# Varying a helical minibinder against a Negativicutes β-barrel

The starting design is an 84-residue minibinder that lays two helices across the strands of its target, an outer membrane protein beta-barrel domain-containing protein from Negativicutes. Much of the covered surface is hydrophobic, with a polar patch near the beginning of helix 2.

Target sequence: MKKYAFLTAVMGLSLTSVAAAAPINHIGTHHTAVGVGTKEAFIEHKATDELTVGVARNDRDEYGNPKDVYLQYNVVGENLRLIGGYRWDMKQTGENNAFAGVGLSTPTVLGFNAYASYVAGKDFNEAQVGLNKSLIANLDLNVNYHNFKPDHGSRENGVGVGVTMHF

Starting design: NDEEKEEALRAALLAEVAKLQVILVRIAAKMLADLEAGGDDPDKHQEIDDALDEFEDSLPPILEAIHKYFSFRFRRFLRHHHHQ

Predicted structure:
């Protein structure tokens, strides 16, 4: 039943203009997270204790609104993940890019957890850092920063803020 | 023995995770300082970018620890299923 909620939210993401790479989230197995912010919009689903799948739309200024489909595999609990995916719709850079990387997060302390990630594809690499704060059950505030480095062009960086609901 | 070796490799992996967690907390603090200053200060962006470059440069040890741990577990699994 939860797969129809995931498909519905994927269609919703394609209708929004708000975008960025997804935060690293701590959600329960078989739960779904949906987030929107100034630099990102995403939906992801934790399909198993180890595996999260998702889609995102990113805001990268002059490089447009790249879209990702991604997987995250938990290597050490939720605090160390391998990341794989595919990014498209980058302007002024290469075309479609498979990418791979790692994600790291802290345990949640007083409702806060921090994270960082690094992914690299054929025509880009991107590092991110973020902070999640639980506001109430199922609702998080997020602050993030990205450093997007296309192979051909100037880096693009910025701070974003957003909210994530999970269910 | 195999159980002691596996636990040693796991402990090494957890140590690498802990080292990187310290780094990421420091970077998150820099990100918050940038947000408090308006989120568009080039000098603060440069500090965060430099710190993210250091995070990237610190990844090879954890990638190696992942490889060693899971390779050993996979080989141990194969030996368990091919004992004779």
């Amino acid at each position: 039943m939860k797969k129809y909620a995931f498909l519905t939210a994927v269609m919703g993401l394609s209708l929004t203009s708000v975008a960025a790479a997804a935060p690293i989230n701590h959600i329960g197995t078989h739960h779904t997270a949906v987030g929107v912010g100034t630099k990102e919009a995403f939906i992801e689903h934790k399909a198993t204790d180890e595996l999260t799948v998702g889609v995102a739309r990113n805001d990268r200024d002059e490089y447009g609104n790249p879209k990702d489909v991604y997987l995250q595999y938990n290597v050490v609990g939720e605090n160390l993940r391998l990341i794989g995916g595919y990014r498209w719709d980058m302007k002024q850079t290469g075309e479609n890019n498979a990418f791979a990387g790692v994600g790291l997060s802290t345990p949640t302390v007083l409702g806060f957890n921090a994270y960082a990630s690094y992914v690299a594809g054929k025509d880009f690499n991107e590092a991110q850092v973020g902070l999640n704060k639980s506001l109430i059950a199922n609702l998080d505030l997020n602050v993030n920063y990205h450093n997007f480095k296309p192979d051909h062009g100037s880096r693009e960086n910025g701070v974003g803020v957003g909210v994530t609901m999970h269910f | 023995n195999d159980e002691e070796k596996e636990e040693a490799l796991r402990a090494a992996l957890l140590a690498e995770v802990a080292k990187l967690q310290v780094i990421l907390v420091r970077i998150a603090a820099k990100m918050l300082a940038d947000l408090e200053a308006g989120g568009d200060d080039p000098d603060k962006h440069q500090e965060i970018d430099d710190a993210l470059d250091e995070f990237e440069d610190s990844l090879p040890p954890i990638l190696e620890a992942i490889h060693k741990y899971f390779s050993f577990r996979f080989r141990r699994f194969l030996r368990h299923h091919h004992h004779q």

All structures and outcomes here are computed, not measured. Each mutant is compared with its parent, the best design so far, and a replacement is carried forward only where stated.

## 1. L63H

With L63H, the binder is predicted to grip the target worse. Leu63, on helix 2, only grazes target Val102, and the histidine mutant cannot be placed reliably. So light a contact explains little, though a polar ring may be unwelcome in these hydrophobic surroundings.

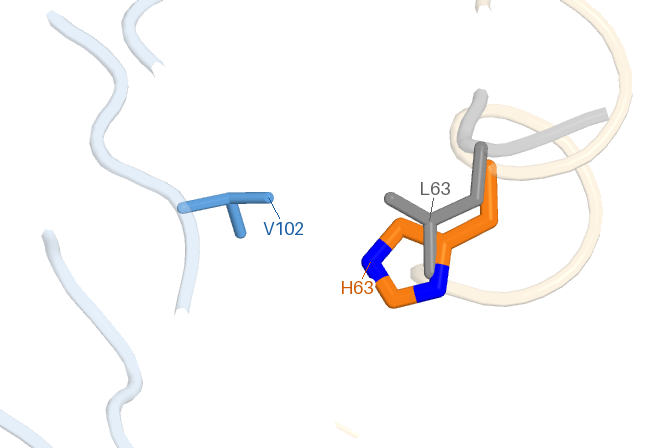
L63H beside target Val102, with the old side chain in gray, the new one in orange and the target residue in blue. These views use one predicted model apiece and draw its polar contacts as dashes; the text counts only contacts that most of the models share.

## 2. L52S

For L52S, predicted binding is lower. Leu52, on helix 2, rests against target Ala127, Val129 and Tyr145. The mutant's position is uncertain, but small, polar serine probably leaves this patch poorly covered.

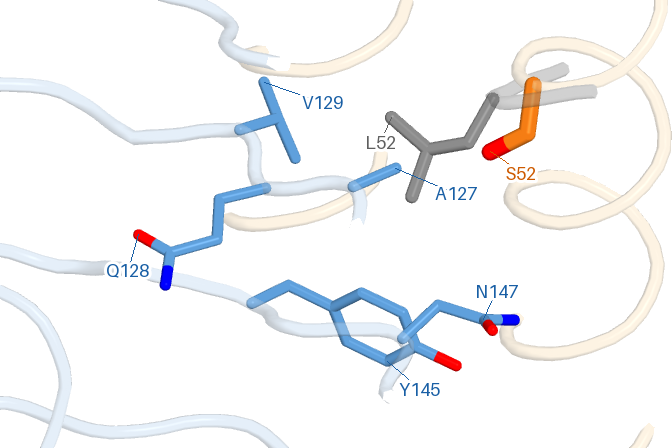
L52S laid onto the parent's pose, near target Ala127, Val129 and Tyr145.

## 3. D49N

D49N is expected to render the binder less potent at binding the target. Asp49, on helix 2, hydrogen-bonds to target Tyr145, Asn147 and Asn157 and forms a salt bridge with target Arg155. Asparagine has a similar shape but is neutral and swaps an acceptor oxygen for a donor group. Either difference could upset the network, although no dependable model of the mutant shows how.

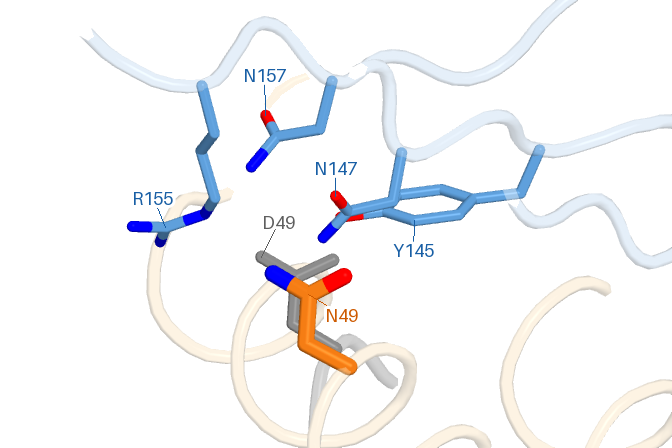
D49N laid onto the parent's pose, among target Tyr145, Asn147, Arg155 and Asn157.

## 4. M31L

With M31L, the modelled grip on the target is better. Met31, on helix 1, touches target Val129, Gly130, Val143, Asn144 and Tyr145. Leucine keeps most of this footprint, trading Gly130 for target Val159 in this model. Meanwhile binder Leu35 loses Val159, and binder His45 loses its hydrogen bond and packing with target Asn157. The less flexible leucine may fill the site efficiently enough to outweigh those losses. This mutant becomes the parent.

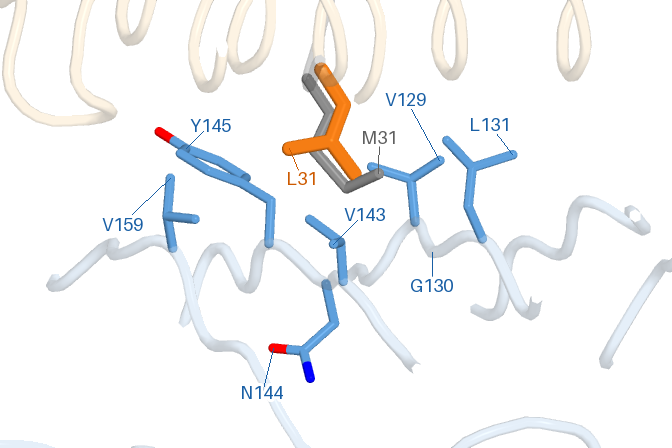
M31L against target Val129, Gly130, Val143, Tyr145 and Val159.

## 5. L52V

For L52V, computed binding is lower. The parent's leucine spans target Ala127, Val129 and Tyr145, whereas the mutant's contacts are unresolved. Valine is hydrophobic but shorter, and less suited to a helix. Taken with serine, it suggests that this position needs reach as well as nonpolar character.

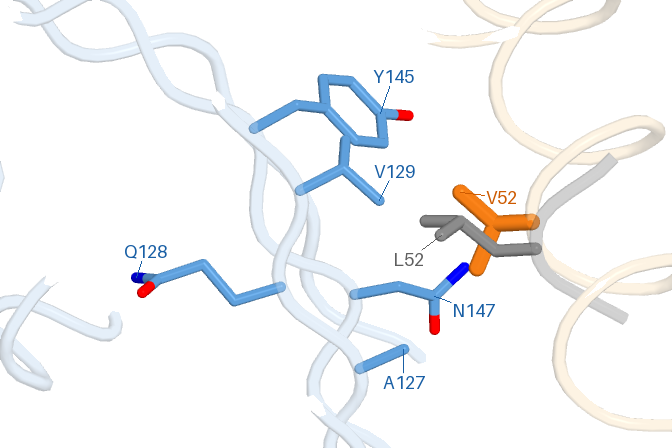
L52V facing target Ala127, Val129 and Tyr145.

## 6. L24K

L24K renders the binder far less potent in predicted binding. Leu24, on helix 1, lies across two target strands, covering Leu104 to Thr106 and Ala114 to Ala116. No trustworthy arrangement emerges for the mutant. Lysine would probably bury a charge here with no acidic partner to offset the cost.

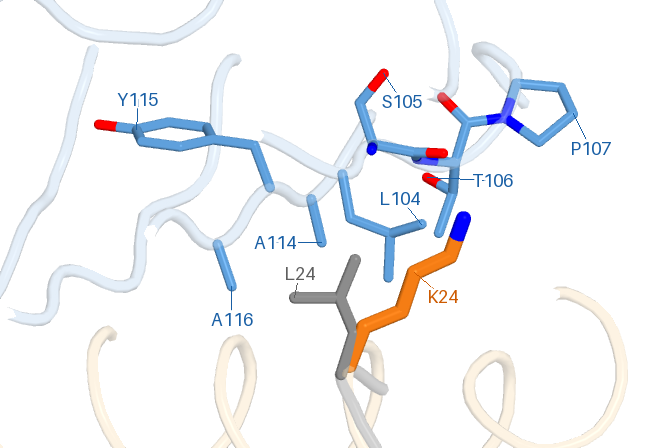
L24K laid onto the parent's pose, over target Leu104 to Pro107 and Ala114 to Ala116.

## 7. L20A

With L20A, the binder is predicted to hold the target better. Leu20, on helix 1, presses against target Leu104, which alanine only brushes. Binder Val17 now reaches Leu104, while binder Glu56 loses its hydrogen bond to target Tyr118. Removing bulk may let the helix settle more comfortably, with a neighbour taking over the packing. L20A joins M31L in the parent.

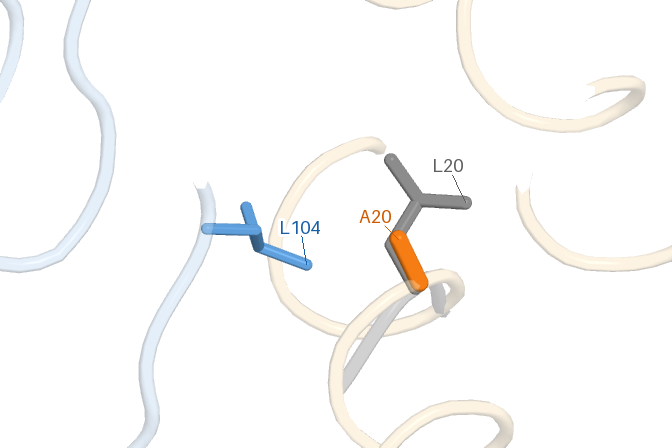
L20A beside target Leu104, with the previous binder laid onto the new pose.

## 8. D49Y

For D49Y, expected binding is far lower. Asp49 ties into the polar patch around target Asn147 and Asn157, and the tyrosine mutant has no well-defined placement. A large neutral ring probably crowds the patch as well as removing the charge, which would fit a heavier penalty than asparagine incurs.

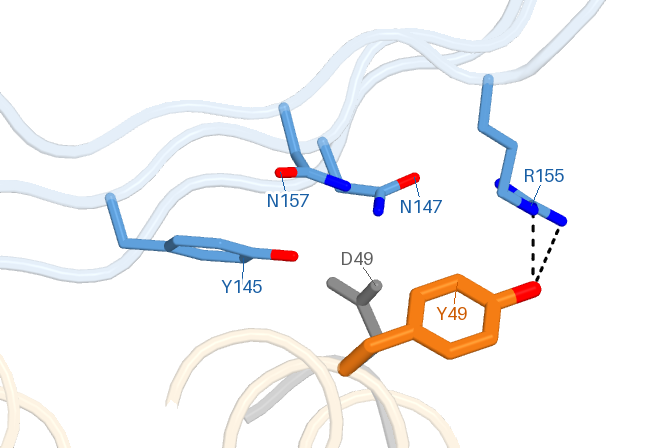
D49Y among target Tyr145, Asn147, Arg155 and Asn157.

## 9. L31S

L31S is predicted to make this a much less potent binder. Leu31 occupies a broad site that includes target Val129, Val143, Tyr145 and Val159. The mutant's contacts cannot be read with confidence, but serine is probably too small and polar for a space that methionine and leucine both fill.

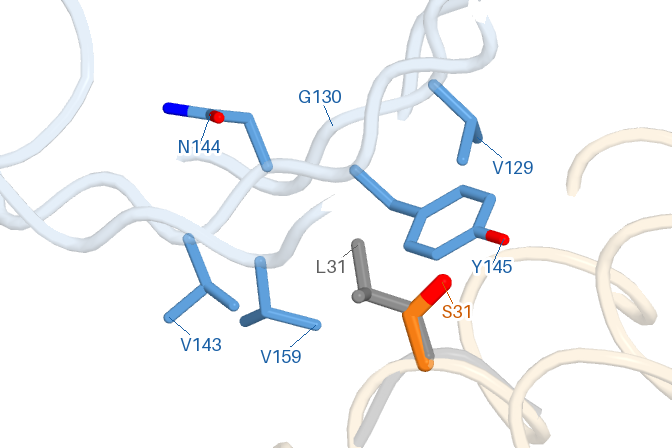
L31S against target Val129, Val143, Tyr145 and Val159.

## 10. H45V

With H45V, the computed grip is far worse. His45, early in helix 2, leans on target Tyr145 and hydrogen-bonds to it through the binder's backbone. How the mutant sits is unclear. Valine may fail to reproduce the ring's packing and so displace that backbone.

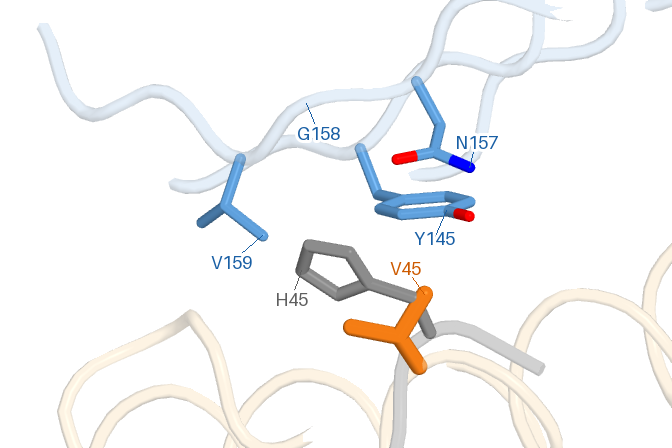
H45V near target Tyr145, Asn157, Gly158 and Val159.

## 11. L13F

For L13F, modelled binding is much lower. Leu13, on helix 1, nestles against target Val76, in a loop, and Leu80, on a strand. Phenylalanine is also hydrophobic, so its larger, rigid ring is the likely difficulty, though the mutant complex is too uncertain to show a clash.

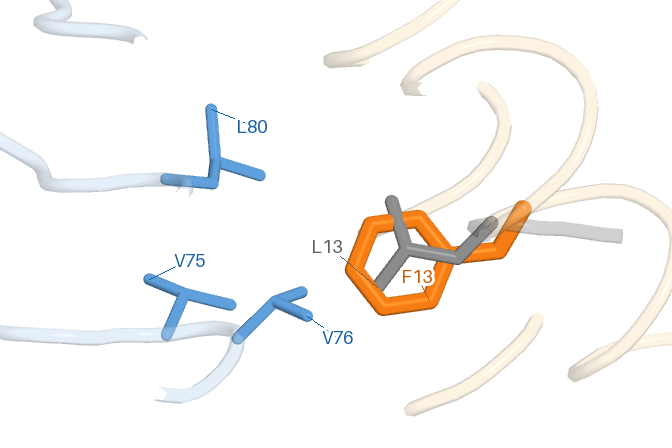
L13F beside target Val75, Val76 and Leu80.

## 12. I27Y

I27Y is expected to leave the binder far less potent at binding the target. Ile27, on helix 1, contacts only target Val129, and the mutant finds no convincing fit. Tyrosine's bulk may hold the helix away from the barrel, or its hydroxyl may lack a partner.

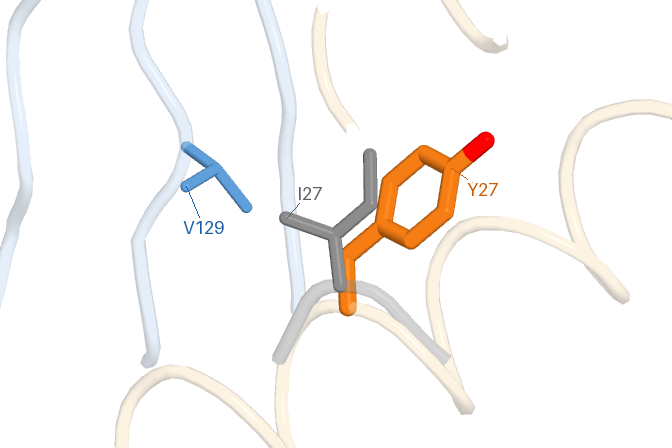
I27Y beside target Val129.

## 13. H45L

With H45L, the binder is predicted to grip far worse. His45's contacts with target Tyr145 are again at stake, and again the mutant cannot be positioned securely. Leucine suits helices well, so poor helix formation is unlikely to explain both this result and valine's. The shared loss of a flat, polar ring is more plausible.

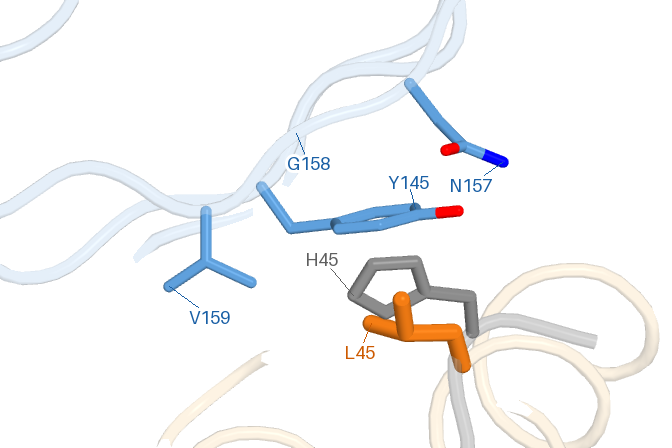
H45L near target Tyr145, Asn157, Gly158 and Val159.

## 14. F70L

For F70L, predicted binding is far higher. Phenylalanine and leucine both touch target Val75 from the end of helix 2, and the gains appear nearby: binder Ile66 reaches target Leu82, and binder Tyr69 meets target Val75 and Val76. The smaller side chain seems to let this stretch of helix lie closer to the barrel. F70L is carried into the parent.

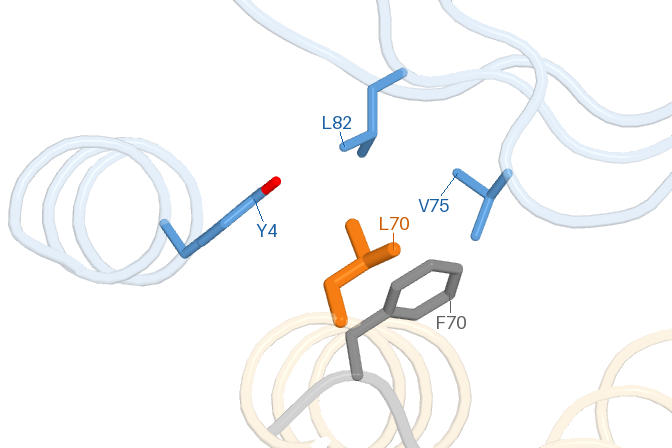
F70L with target Tyr4, Val75 and Leu82.

## 15. L35M

L35M renders the binder less potent in computed binding. Leu35, on helix 1, sits on target Val143 and Val161. Methionine keeps both and adds target Val159, while binder Asp34 loses its contact with that valine. This exchange does not clearly explain the result, though ordering a more flexible side chain may carry a cost.

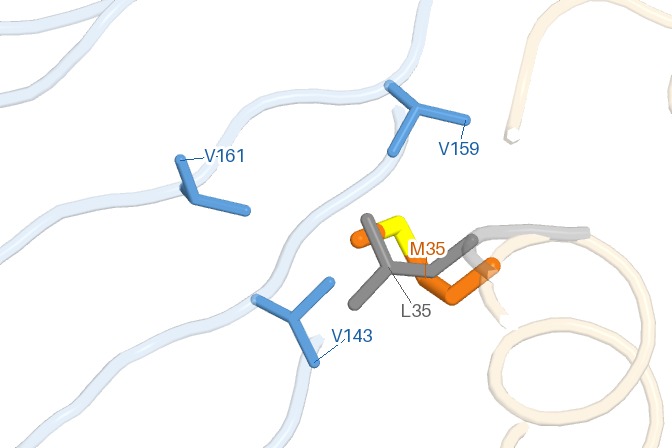
L35M against target Val143, Val159 and Val161.

## The final design

The best design combines M31L, L20A and F70L. It is predicted to bind far better than the starting design, and its interface is modelled with confidence.

Final sequence: NDEEKEEALRAALLAEVAKAQVILVRIAAKLLADLEAGGDDPDKHQEIDDALDEFEDSLPPILEAIHKYLSFRFRRFLRHHHHQ

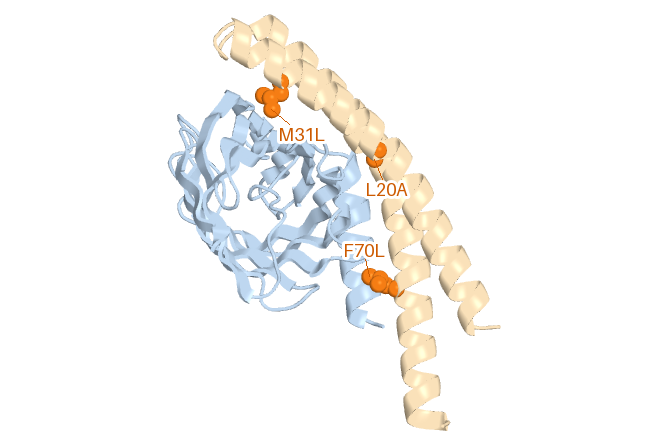
The whole final complex, with the target in pale blue, the binder in pale orange and the side chains changed by L20A, M31L and F70L as orange spheres.

## What this target wants

The predictions favor medium-sized aliphatic side chains along the barrel. On helix 1, Leu13 covers target Val76 and Leu80, Leu24 bridges target Leu104 and Ala116, and Ile27, Leu31 and Leu35 cover the valine-rich surface around target Val129 and Val143. On helix 2, Leu52 spans target Ala127, Val129 and Tyr145. Leucine is preferred to methionine at binder positions 31 and 35.

Around target Tyr145, the models favor more specific chemistry: a histidine ring at binder position 45 and an aspartate at 49, which also hydrogen-bonds to target Asn147 and Asn157. At binder positions 20 and 70 they favor less bulk, with alanine and leucine respectively appearing to let neighbours make contact.

The replacements to avoid, by these predictions, are polar or charged residues at binder positions 24, 31, 52 and 63, a shortened side chain at 52, aromatic bulk at 13, 27 and 70, aliphatic residues at 45, and neutral substitutes for the aspartate at 49.